Mutating a helical minibinder against a GUN4 domain-containing protein

The starting design was a 72-residue minibinder with two helices, set against a GUN4 domain-containing protein from Okeania sp. SIO1H6. All structures were computed, and every effect on binding came from a calculated interface score rather than a measurement.

Target sequence: MPINMNDIPLVSAKGVDYTKLRNLLAEGKWTEADFETYRVMVKVAGRESEGWLRDEDVDNFSCQDLGTIDKLWVEYSNSKFGFSVQKQIYQILGGTKEANQQVWIAFADKVGWRKGGKWLNWWEQGFHNRGPYAHGYFPSLTPGDERGGRTGLGVYYIFIPNSPITETCKL

Starting binder sequence: MEELKEMLKELKEIASFVNDKIKEVNKEVRKGSKEAEEIIKKLIKILMKLIEIMLILMRMIEEAEKEEEKKQ

A model of the two together, with the target as the first chain:
Amino acid sequence: MPINMNDIPLVSAKGVDYTKLRNLLAEGKWTEADFETYRVMVKVAGRESEGWLRDEDVDNFSCQDLGTIDKLWVEYSNSKFGFSVQKQIYQILGGTKEANQQVWIAFADKVGWRKGGKWLNWWEQGFHNRGPYAHGYFPSLTPGDERGGRTGLGVYYIFIPNSPITETCKL
Amino acid sequence: MEELKEMLKELKEIASFVNDKIKEVNKEVRKGSKEAEEIIKKLIKILMKLIEIMLILMRMIEEAEKEEEKKQ
Repeated sequence: MPINMNDIPLVSAKGVDYTKLRNLLAEGKWTEADFETYRVMVKVAGRESEGWLRDEDVDNFSCQDLGTIDKLWVEYSNSKFGFSVQKQIYQILGGTKEANQQVWIAFADKVGWRKGGKWLNWWEQGFHNRGPYAHGYFPSLTPGDERGGRTGLGVYYIFIPNSPITETCKL
Repeated sequence: MEELKEMLKELKEIASFVNDKIKEVNKEVRKGSKEAEEIIKKLIKILMKLIEIMLILMRMIEEAEKEEEKKQ
């Protein structure tokens, strides 16, 4: 059933305006939407000065804001993208809250963050809007270094699927 | 068009350099260096601005390509 895109509520517990994210997604501008997702998440967490989220910021993220971001990605991408889509893929691959490098590598290969055994910088793959992109590729923008495996989830990466926030917010 | 693509290529190279420096500095952040923490904040801001500029260039290139396709 087609969704009326104006019916998606743009709610925020932190006063964040999601209009730009929605418009970018509606226009199929996935890479711009990915950057905007980073920007709004940093703002929601109160980390604009740092420019990254810590693990505790992810684990304590506003459920209302996380839900808004995910619903926008899921609905405008016809369920191809979104943190909830990434969570499902991660869980199918055997992922848990505990770090596991083999699962992380399998996840990265599955969603296209890694190709041919190599981790890709954001500007190396997802830089144009035509694709093709694998299911679960977006959101994918993380500040800093994702090379070298699962520790790319350190101080400078936003990775929702292995956070308790997915259960807390019923993502 | 070729000028925009060359600029984008140069910015990607600079972004890769900055990202490598973020990796190096992050090793010191993980050891607890507060000086490194201040440096990495600046590097991350630089990288995010580079990404913003690269997105603008990518859009300009895509629009130029669409105009050429319409003429064909």

The binder's second helix supplied most of the contacts. Its Ile40, Lys41 and Ile44 lay against the target's Trp52 loop, while Leu47, Met48, Ile51, Met54, Leu55 and Met58 covered an aromatic surface formed by target Phe35, Tyr38, Trp122, Trp123 and Phe127. From the first helix, Lys12, Ala15, Ser16 and Asn19 gathered around target Trp123. Each candidate was made from, and compared with, the best design so far, called the template. All mutations were in the binder.

The first candidate combined Ala15 to Val with Glu65 to Gln. Ala15 rested against target Trp123, and Glu65 had no lasting contact. The pair ranked worse. Val15 still met Trp123, but binder Lys12 lost that ring, and Lys41 and Ile44 lost target Glu50 and Gly51, respectively. The branched valine may have crowded the tryptophan and shifted the binder, although its effect was not isolated.

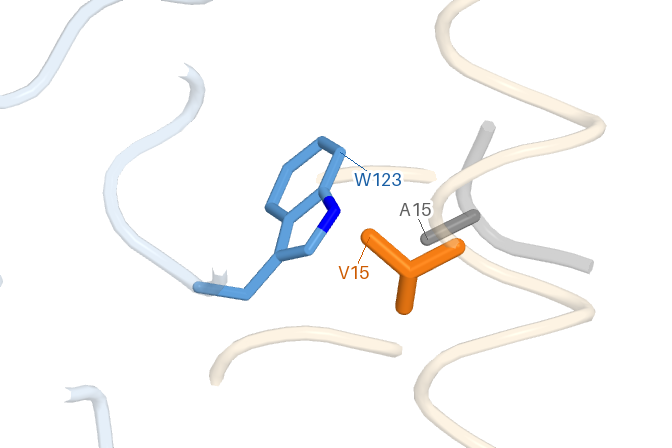
Ala15 to Val beside target Trp123, with the old side chain in gray, the new one in orange and target residues in blue. These views use one predicted model apiece and draw its polar contacts as dashes; only those that persist from model to model count as bonds in the text.

Met48 to Val altered a second-helix residue that lay against target Phe35 and Tyr38. It was predicted to be beneficial and entered the template. Valine kept both aromatic partners, and the gain came despite the loss of a salt bridge from binder Arg59 to target Glu32. A compact hydrophobic side chain probably fitted against these rings more easily than the long, flexible methionine.

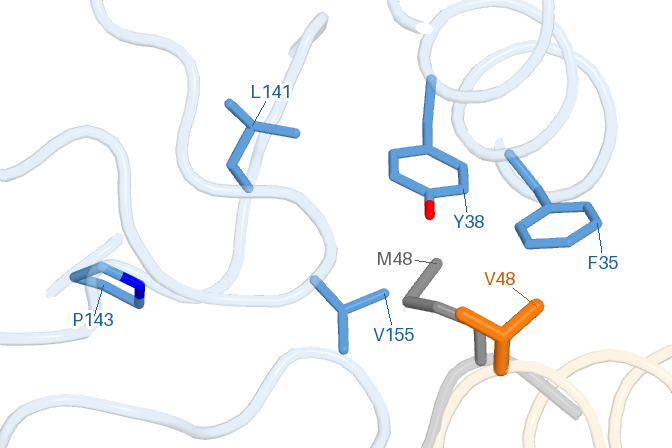
Met48 to Val, with target Phe35, Tyr38 and Leu141.

Met58 to Gly was then paired with Glu62 to Leu. Met58 touched target Thr31, Glu32 and Phe127, while Glu62 sat near the like charge of Glu32. The combination was predicted to be neutral and was not kept. Both new residues only grazed target His128, and binder Arg59 regained its bridge to Glu32 while approaching the positive Lys29. Relief of the repulsion between glutamates may have offset the lost methionine packing.

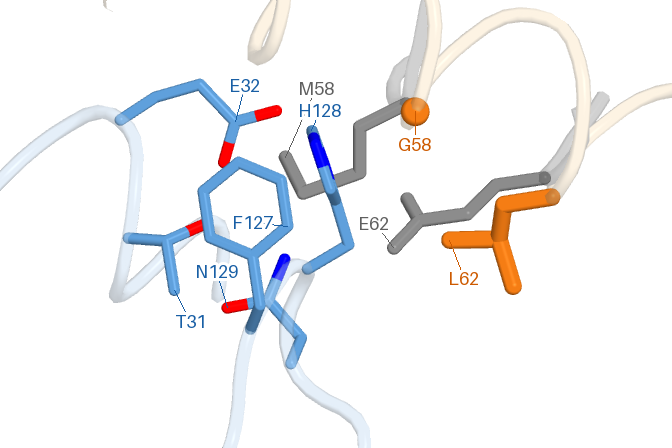
Met58 to Gly and Glu62 to Leu, with target Thr31, Glu32, Phe127 and His128.

Another candidate carried Asn19 to Gln and Ile40 to Leu. Asn19 hydrogen-bonded to target Asn121 and leaned on Trp123, and Ile40 touched target Trp52 and Leu153. This design was predicted to bind more tightly, and both mutations were carried forward. Gln19 kept only Trp123 and Leu40 only Trp52, while binder Glu37 gained contact with Trp52. A better fit around that tryptophan was possible, but the contacts did not clearly explain the gain or assign it to either mutation.

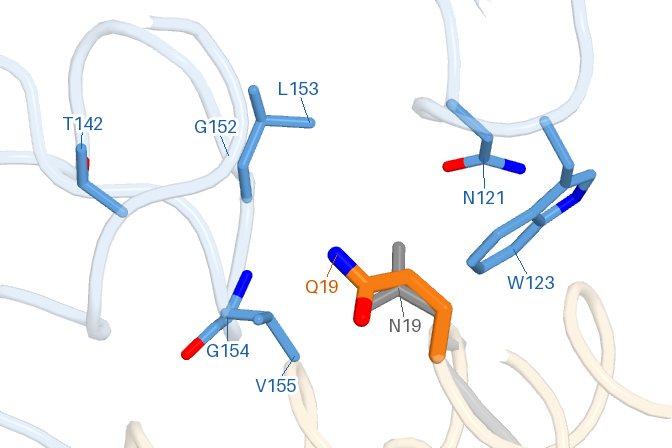
Asn19 to Gln, with target Asn121, Trp123 and Leu153.

Ser16 to Thr added a methyl group to a first-helix residue that hydrogen-bonded to target Asn121 and Trp123. The candidate ranked about level with the template, which stayed in place. Threonine held the bond to Trp123 but not to Asn121, and binder Leu47 picked up target Leu153. The Asn121 bond seemed to be worth little.

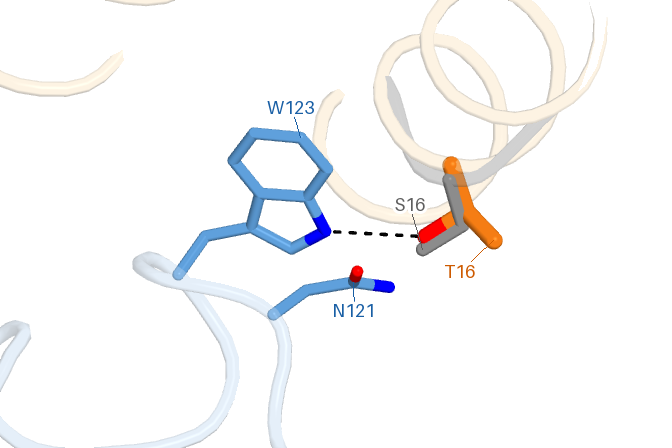
Ser16 to Thr, with target Asn121 and Trp123.

Leu8 to Gly and Glu52 to Tyr changed one residue in each helix. Leu8 contacted target Phe127, and Glu52 lay against target Phe35. The result was a poorer predicted binder. Gly8 made no persistent contact, Tyr52 reached only the same Phe35, and binder Met58 gained target Arg130. Glycine removed hydrophobic cover and tends to destabilize helices, which made it a plausible cause, though the tyrosine could also have contributed.

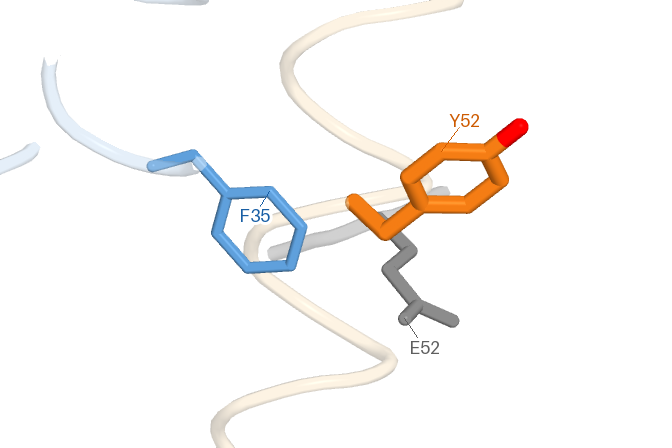
Glu52 to Tyr beside target Phe35.

Ile44 to Leu came with Glu65 to Val. Ile44 sat against target Gly51 and Trp52, whereas Glu65 just brushed target Arg130. By the score, this candidate was inferior. Leu44 kept Trp52 but lost Gly51, and Val65 had no stable partner. Moving the side-chain branch away from the backbone may have spoiled the fit to the loop, but removing the acid near Arg130 was another possible cost.

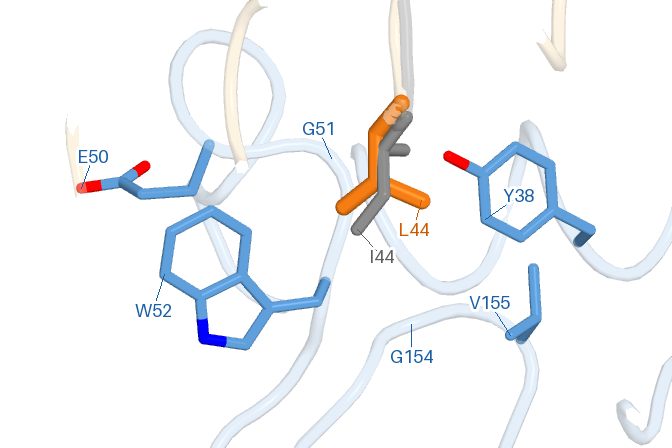
Ile44 to Leu, with target Glu50, Gly51 and Trp52.

Ile22 to Leu exchanged isomers at a first-helix position with no regular target contact. Predicted binding was essentially unchanged, and the template was retained. Leucine did not engage the target either, which was the likely reason.

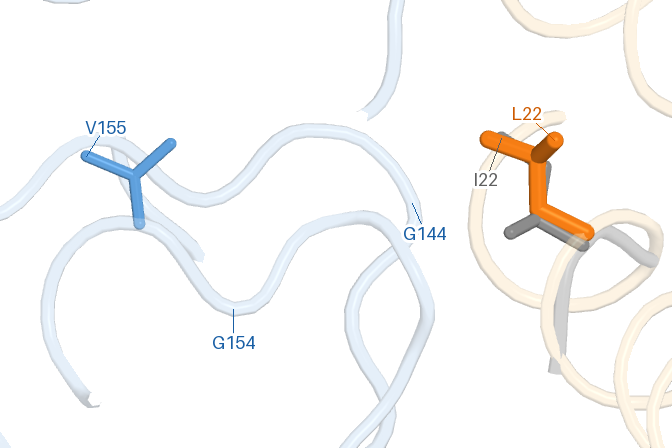
Ile22 to Leu, with target Gly144, Gly154 and Val155.

Asn26 to Tyr, in the first helix, was combined with Lys66 to Asp, in the second. Neither original residue held a contact with the target. The candidate ranked better and became the template. The new side chains also stayed clear, but elsewhere binder Lys12 gained a hydrogen bond to the backbone of target Trp123, Ile51 packed against that residue, and Arg30 formed a salt bridge with target Asp55. The benefit therefore appeared indirect, perhaps a small reseating of the helices, and could not be credited to one mutation.

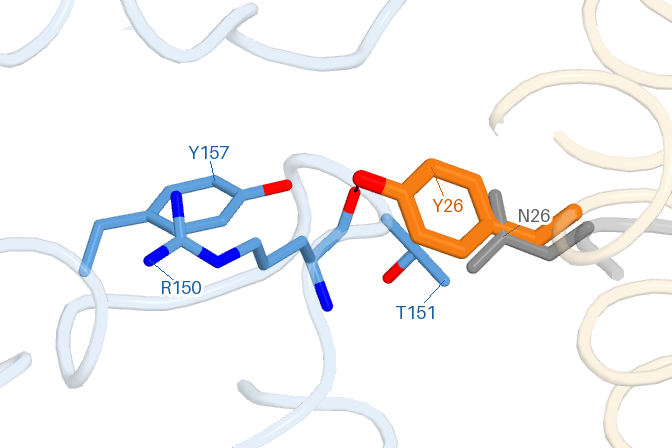
Asn26 to Tyr, with target Arg150, Thr151 and Tyr157.

Val48 to Trp and Arg59 to Tyr introduced two aromatic residues. Val48 sat against target Phe35 and Tyr38, and Arg59 was again salt-bridged to target Glu32. This design was predicted to bind far more weakly. Trp48 kept both rings and extended to target Arg39, Val42 and Gly51, while Tyr59 lost touch with the target. Binder Ile51, Met58 and Glu62 lost target Trp123, Asn129 and His128, respectively. The bulky indole probably wedged the helix out of position despite its extra contacts, and the missing salt bridge may have added to the cost.

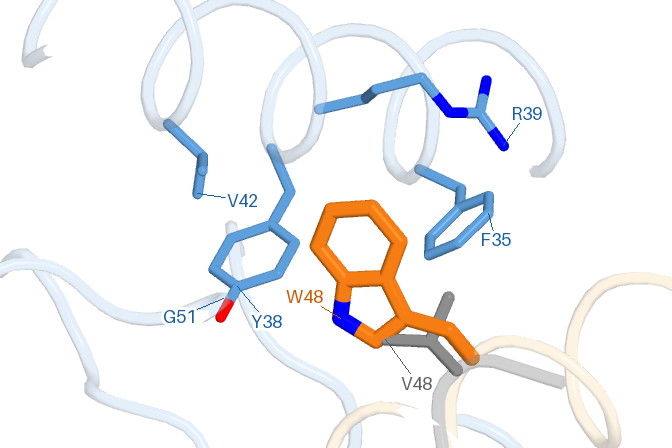
Val48 to Trp, with target Phe35, Tyr38, Arg39, Val42 and Gly51.

Ser16 to Thr was tried again on the updated template, where serine still bonded to target Asn121 and Trp123. The prediction was neutral, and serine stayed. Threonine again kept only the Trp123 bond, suggesting that either small hydroxyl side chain sufficed.

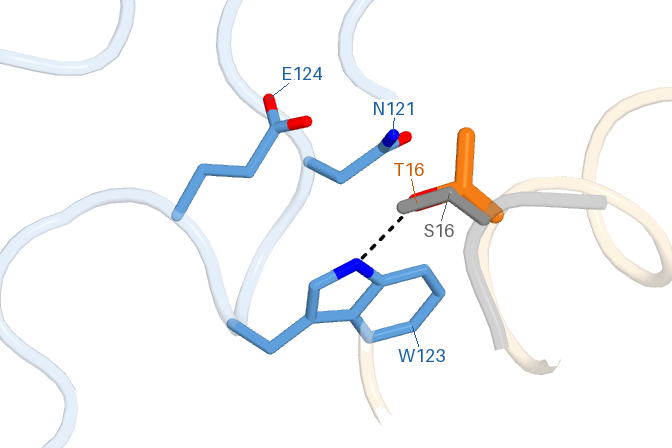
Ser16 to Thr, with target Asn121, Trp123 and Glu124.

Glu62 to Ile replaced a residue that now packed against and hydrogen-bonded to target His128 and Asn129, including the Asn129 backbone. It ranked much the same and was not adopted. Isoleucine touched target Arg130 instead, binder Leu55 gained target Thr31 and Glu32, and Arg59 moved near the like charge of target Lys29. The new packing may have compensated, or the hydrogen bonds offered little over bonds to water.

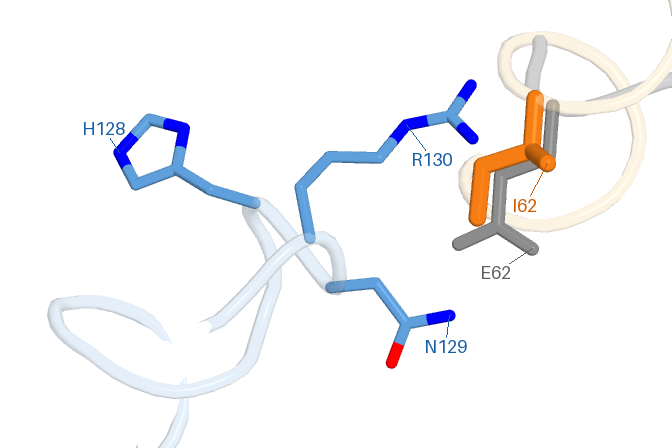
Glu62 to Ile, with target His128, Asn129 and Arg130.

Lys41 to Arg preserved the charge of a residue lying along target Glu50 and Trp52. The score barely distinguished it from the template, so lysine remained. Arginine kept Glu50 and exchanged Trp52 for Ser49, apparently an even trade.

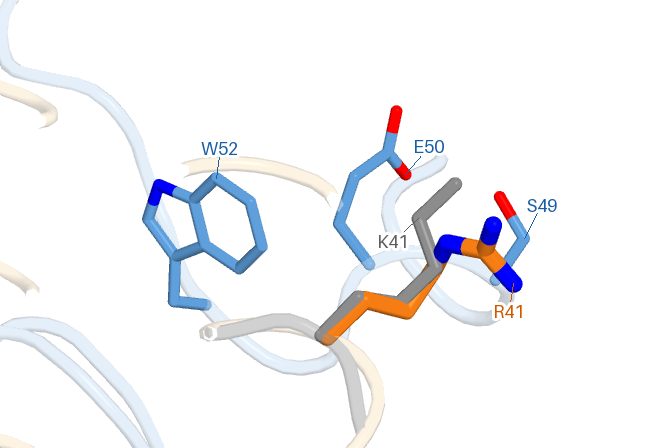
Lys41 to Arg, with target Ser49, Glu50 and Trp52.

Val48 to Thr accompanied Met58 to Phe. Val48 contacted target Phe35 and Tyr38, and Met58 touched target Thr31, Phe127, His128 and Asn129. Together they were predicted to be deleterious. Thr48 lost Tyr38. Phe58 kept methionine's partners and added Glu32, but binder Glu62 lost its packing against His128 and its bonds to Asn129. A polar hydroxyl may have suited the aromatic patch poorly, and the rigid phenyl ring may have displaced Glu62.

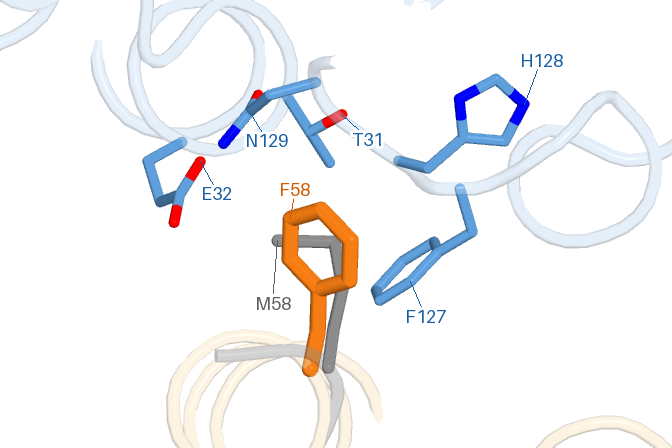
Met58 to Phe, with target Thr31, Glu32, Phe127, His128 and Asn129.

Ile44 to Arg was made together with Leu55 to Ile. Ile44 met target Gly51 and Trp52, and Leu55 nestled among target Phe35, Trp122 and Phe127. The candidate ranked worse. Arg44 lost Gly51, and Ile55 traded Phe127 for Glu32. Binder Glu37 lost Trp52 and its salt bridge to target Arg54, and the bridge from binder Arg30 to target Asp55 also broke. The long, charged arginine may have disturbed the fit along this loop, though weaker aromatic packing at position 55 could have mattered too.

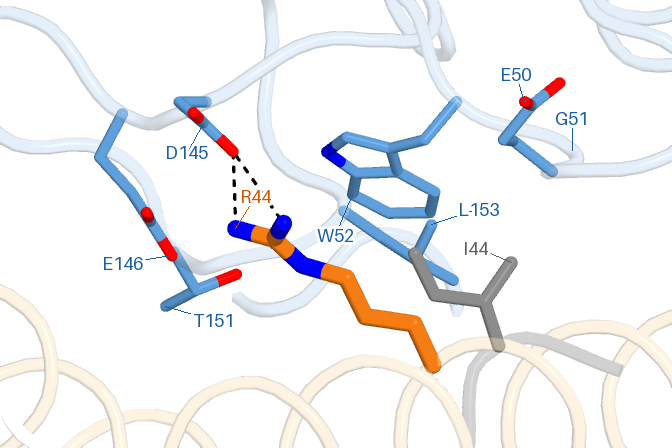
Ile44 to Arg, with target Glu50, Gly51 and Trp52.

Ala15 to Met and Ile44 to Leu revisited the residues facing target Trp123 and the Gly51–Trp52 loop, respectively. This pair was predicted to bind more weakly. Met15 still touched Trp123, and Leu44 this time kept both loop partners and added Leu153, so loss of Gly51 could not explain every setback at position 44. Binder Met54 gained target Trp122, but Leu8 and Lys12 lost Phe127, and Ile51 lost Trp123. As with valine, extra bulk at position 15 may have pushed neighboring residues off the rings.

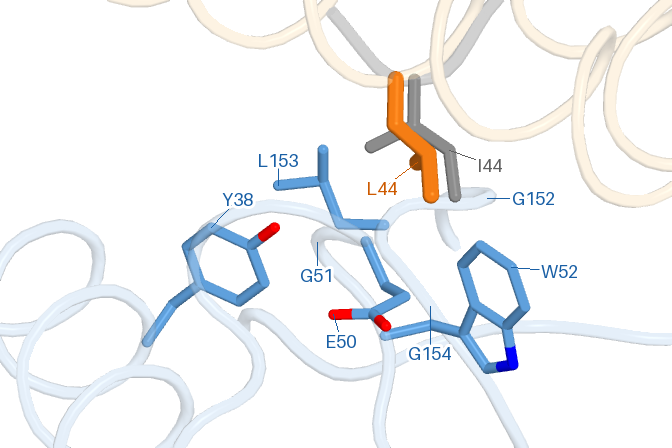
Ile44 to Leu, with target Gly51, Trp52 and Leu153.

Glu37 to Tyr and Glu62 to Lys replaced two acids in the second helix. Glu37 lay on target Trp52 and paired with Arg54, while Glu62 bonded to target His128 and Asn129. The candidate was inferior by the score. Tyr37 kept Trp52 and hydrogen-bonded to Glu50 and Arg54, but Lys62 found no partner. Binder Glu65 gained a bridge to target Arg130, while Leu8 lost Phe127, Lys12 its backbone bond to Trp123, and Arg30 its bridge to Asp55. Since isoleucine had been tolerated at position 62, the lost Arg54 salt bridge or a positive charge near Arg130 seemed likelier causes than the missing Glu62 bonds.

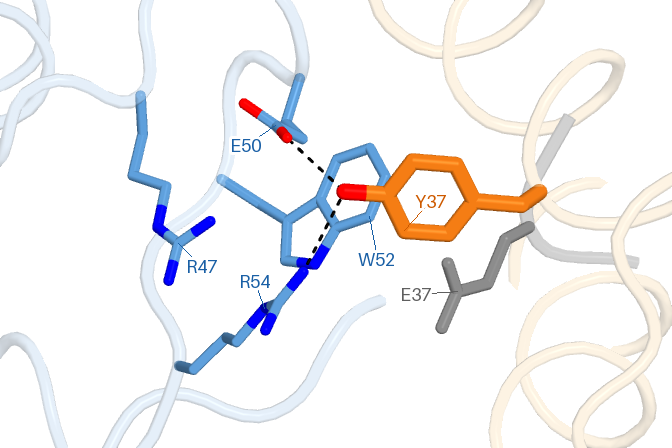
Glu37 to Tyr, with target Glu50, Trp52 and Arg54.

The best design overall carried Asn19 to Gln, Asn26 to Tyr, Ile40 to Leu, Met48 to Val and Lys66 to Asp. It ranked far better than the start, and its interface was predicted with confidence.

Final binder sequence: MEELKEMLKELKEIASFVQDKIKEVYKEVRKGSKEAEEILKKLIKILVKLIEIMLILMRMIEEAEDEEEKKQ

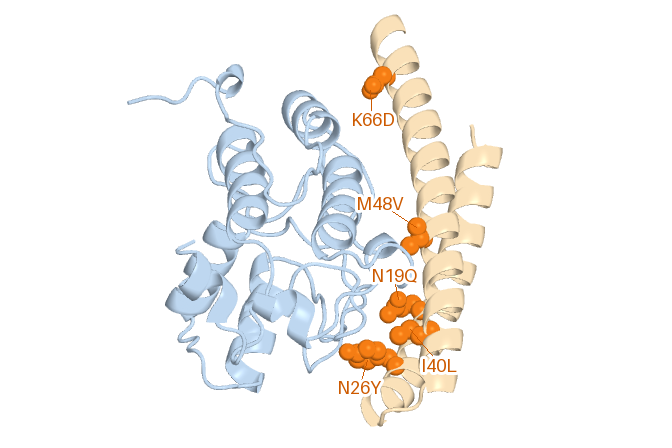
The final complex, with the target in pale blue, the binder in pale orange and the side chains that differ from the start as orange spheres.

The predictions favored a close, hydrophobic fit to this target's aromatic residues. The clearest preference was for a compact nonpolar residue at binder position 48, against target Phe35 and Tyr38, where valine alone improved on methionine. Binder Leu8, Leu47, Ile51, Met54 and Leu55 covered the surface of Phe35, Trp122, Trp123 and Phe127, although none was tested alone. The best-ranked design also had a small Ala15, a hydroxyl at position 16 and Gln19 beside target Trp123, with Leu40 and Ile44 against Trp52. At the rim, binder Arg30, Glu37 and Arg59 complemented target Asp55, Arg54 and Glu32. Positions 16, 22, 41 and 62 each tolerated a single substitution.

The predictions disfavored candidates that enlarged Ala15, replaced Ile44, put a bulky or polar residue at position 48, reduced Leu8 to glycine or removed the acid at position 37, though each of these warnings rested on paired mutations. Overall, they favored side chains that kept both helices seated on the aromatic surface over larger ones that merely reached more of the target.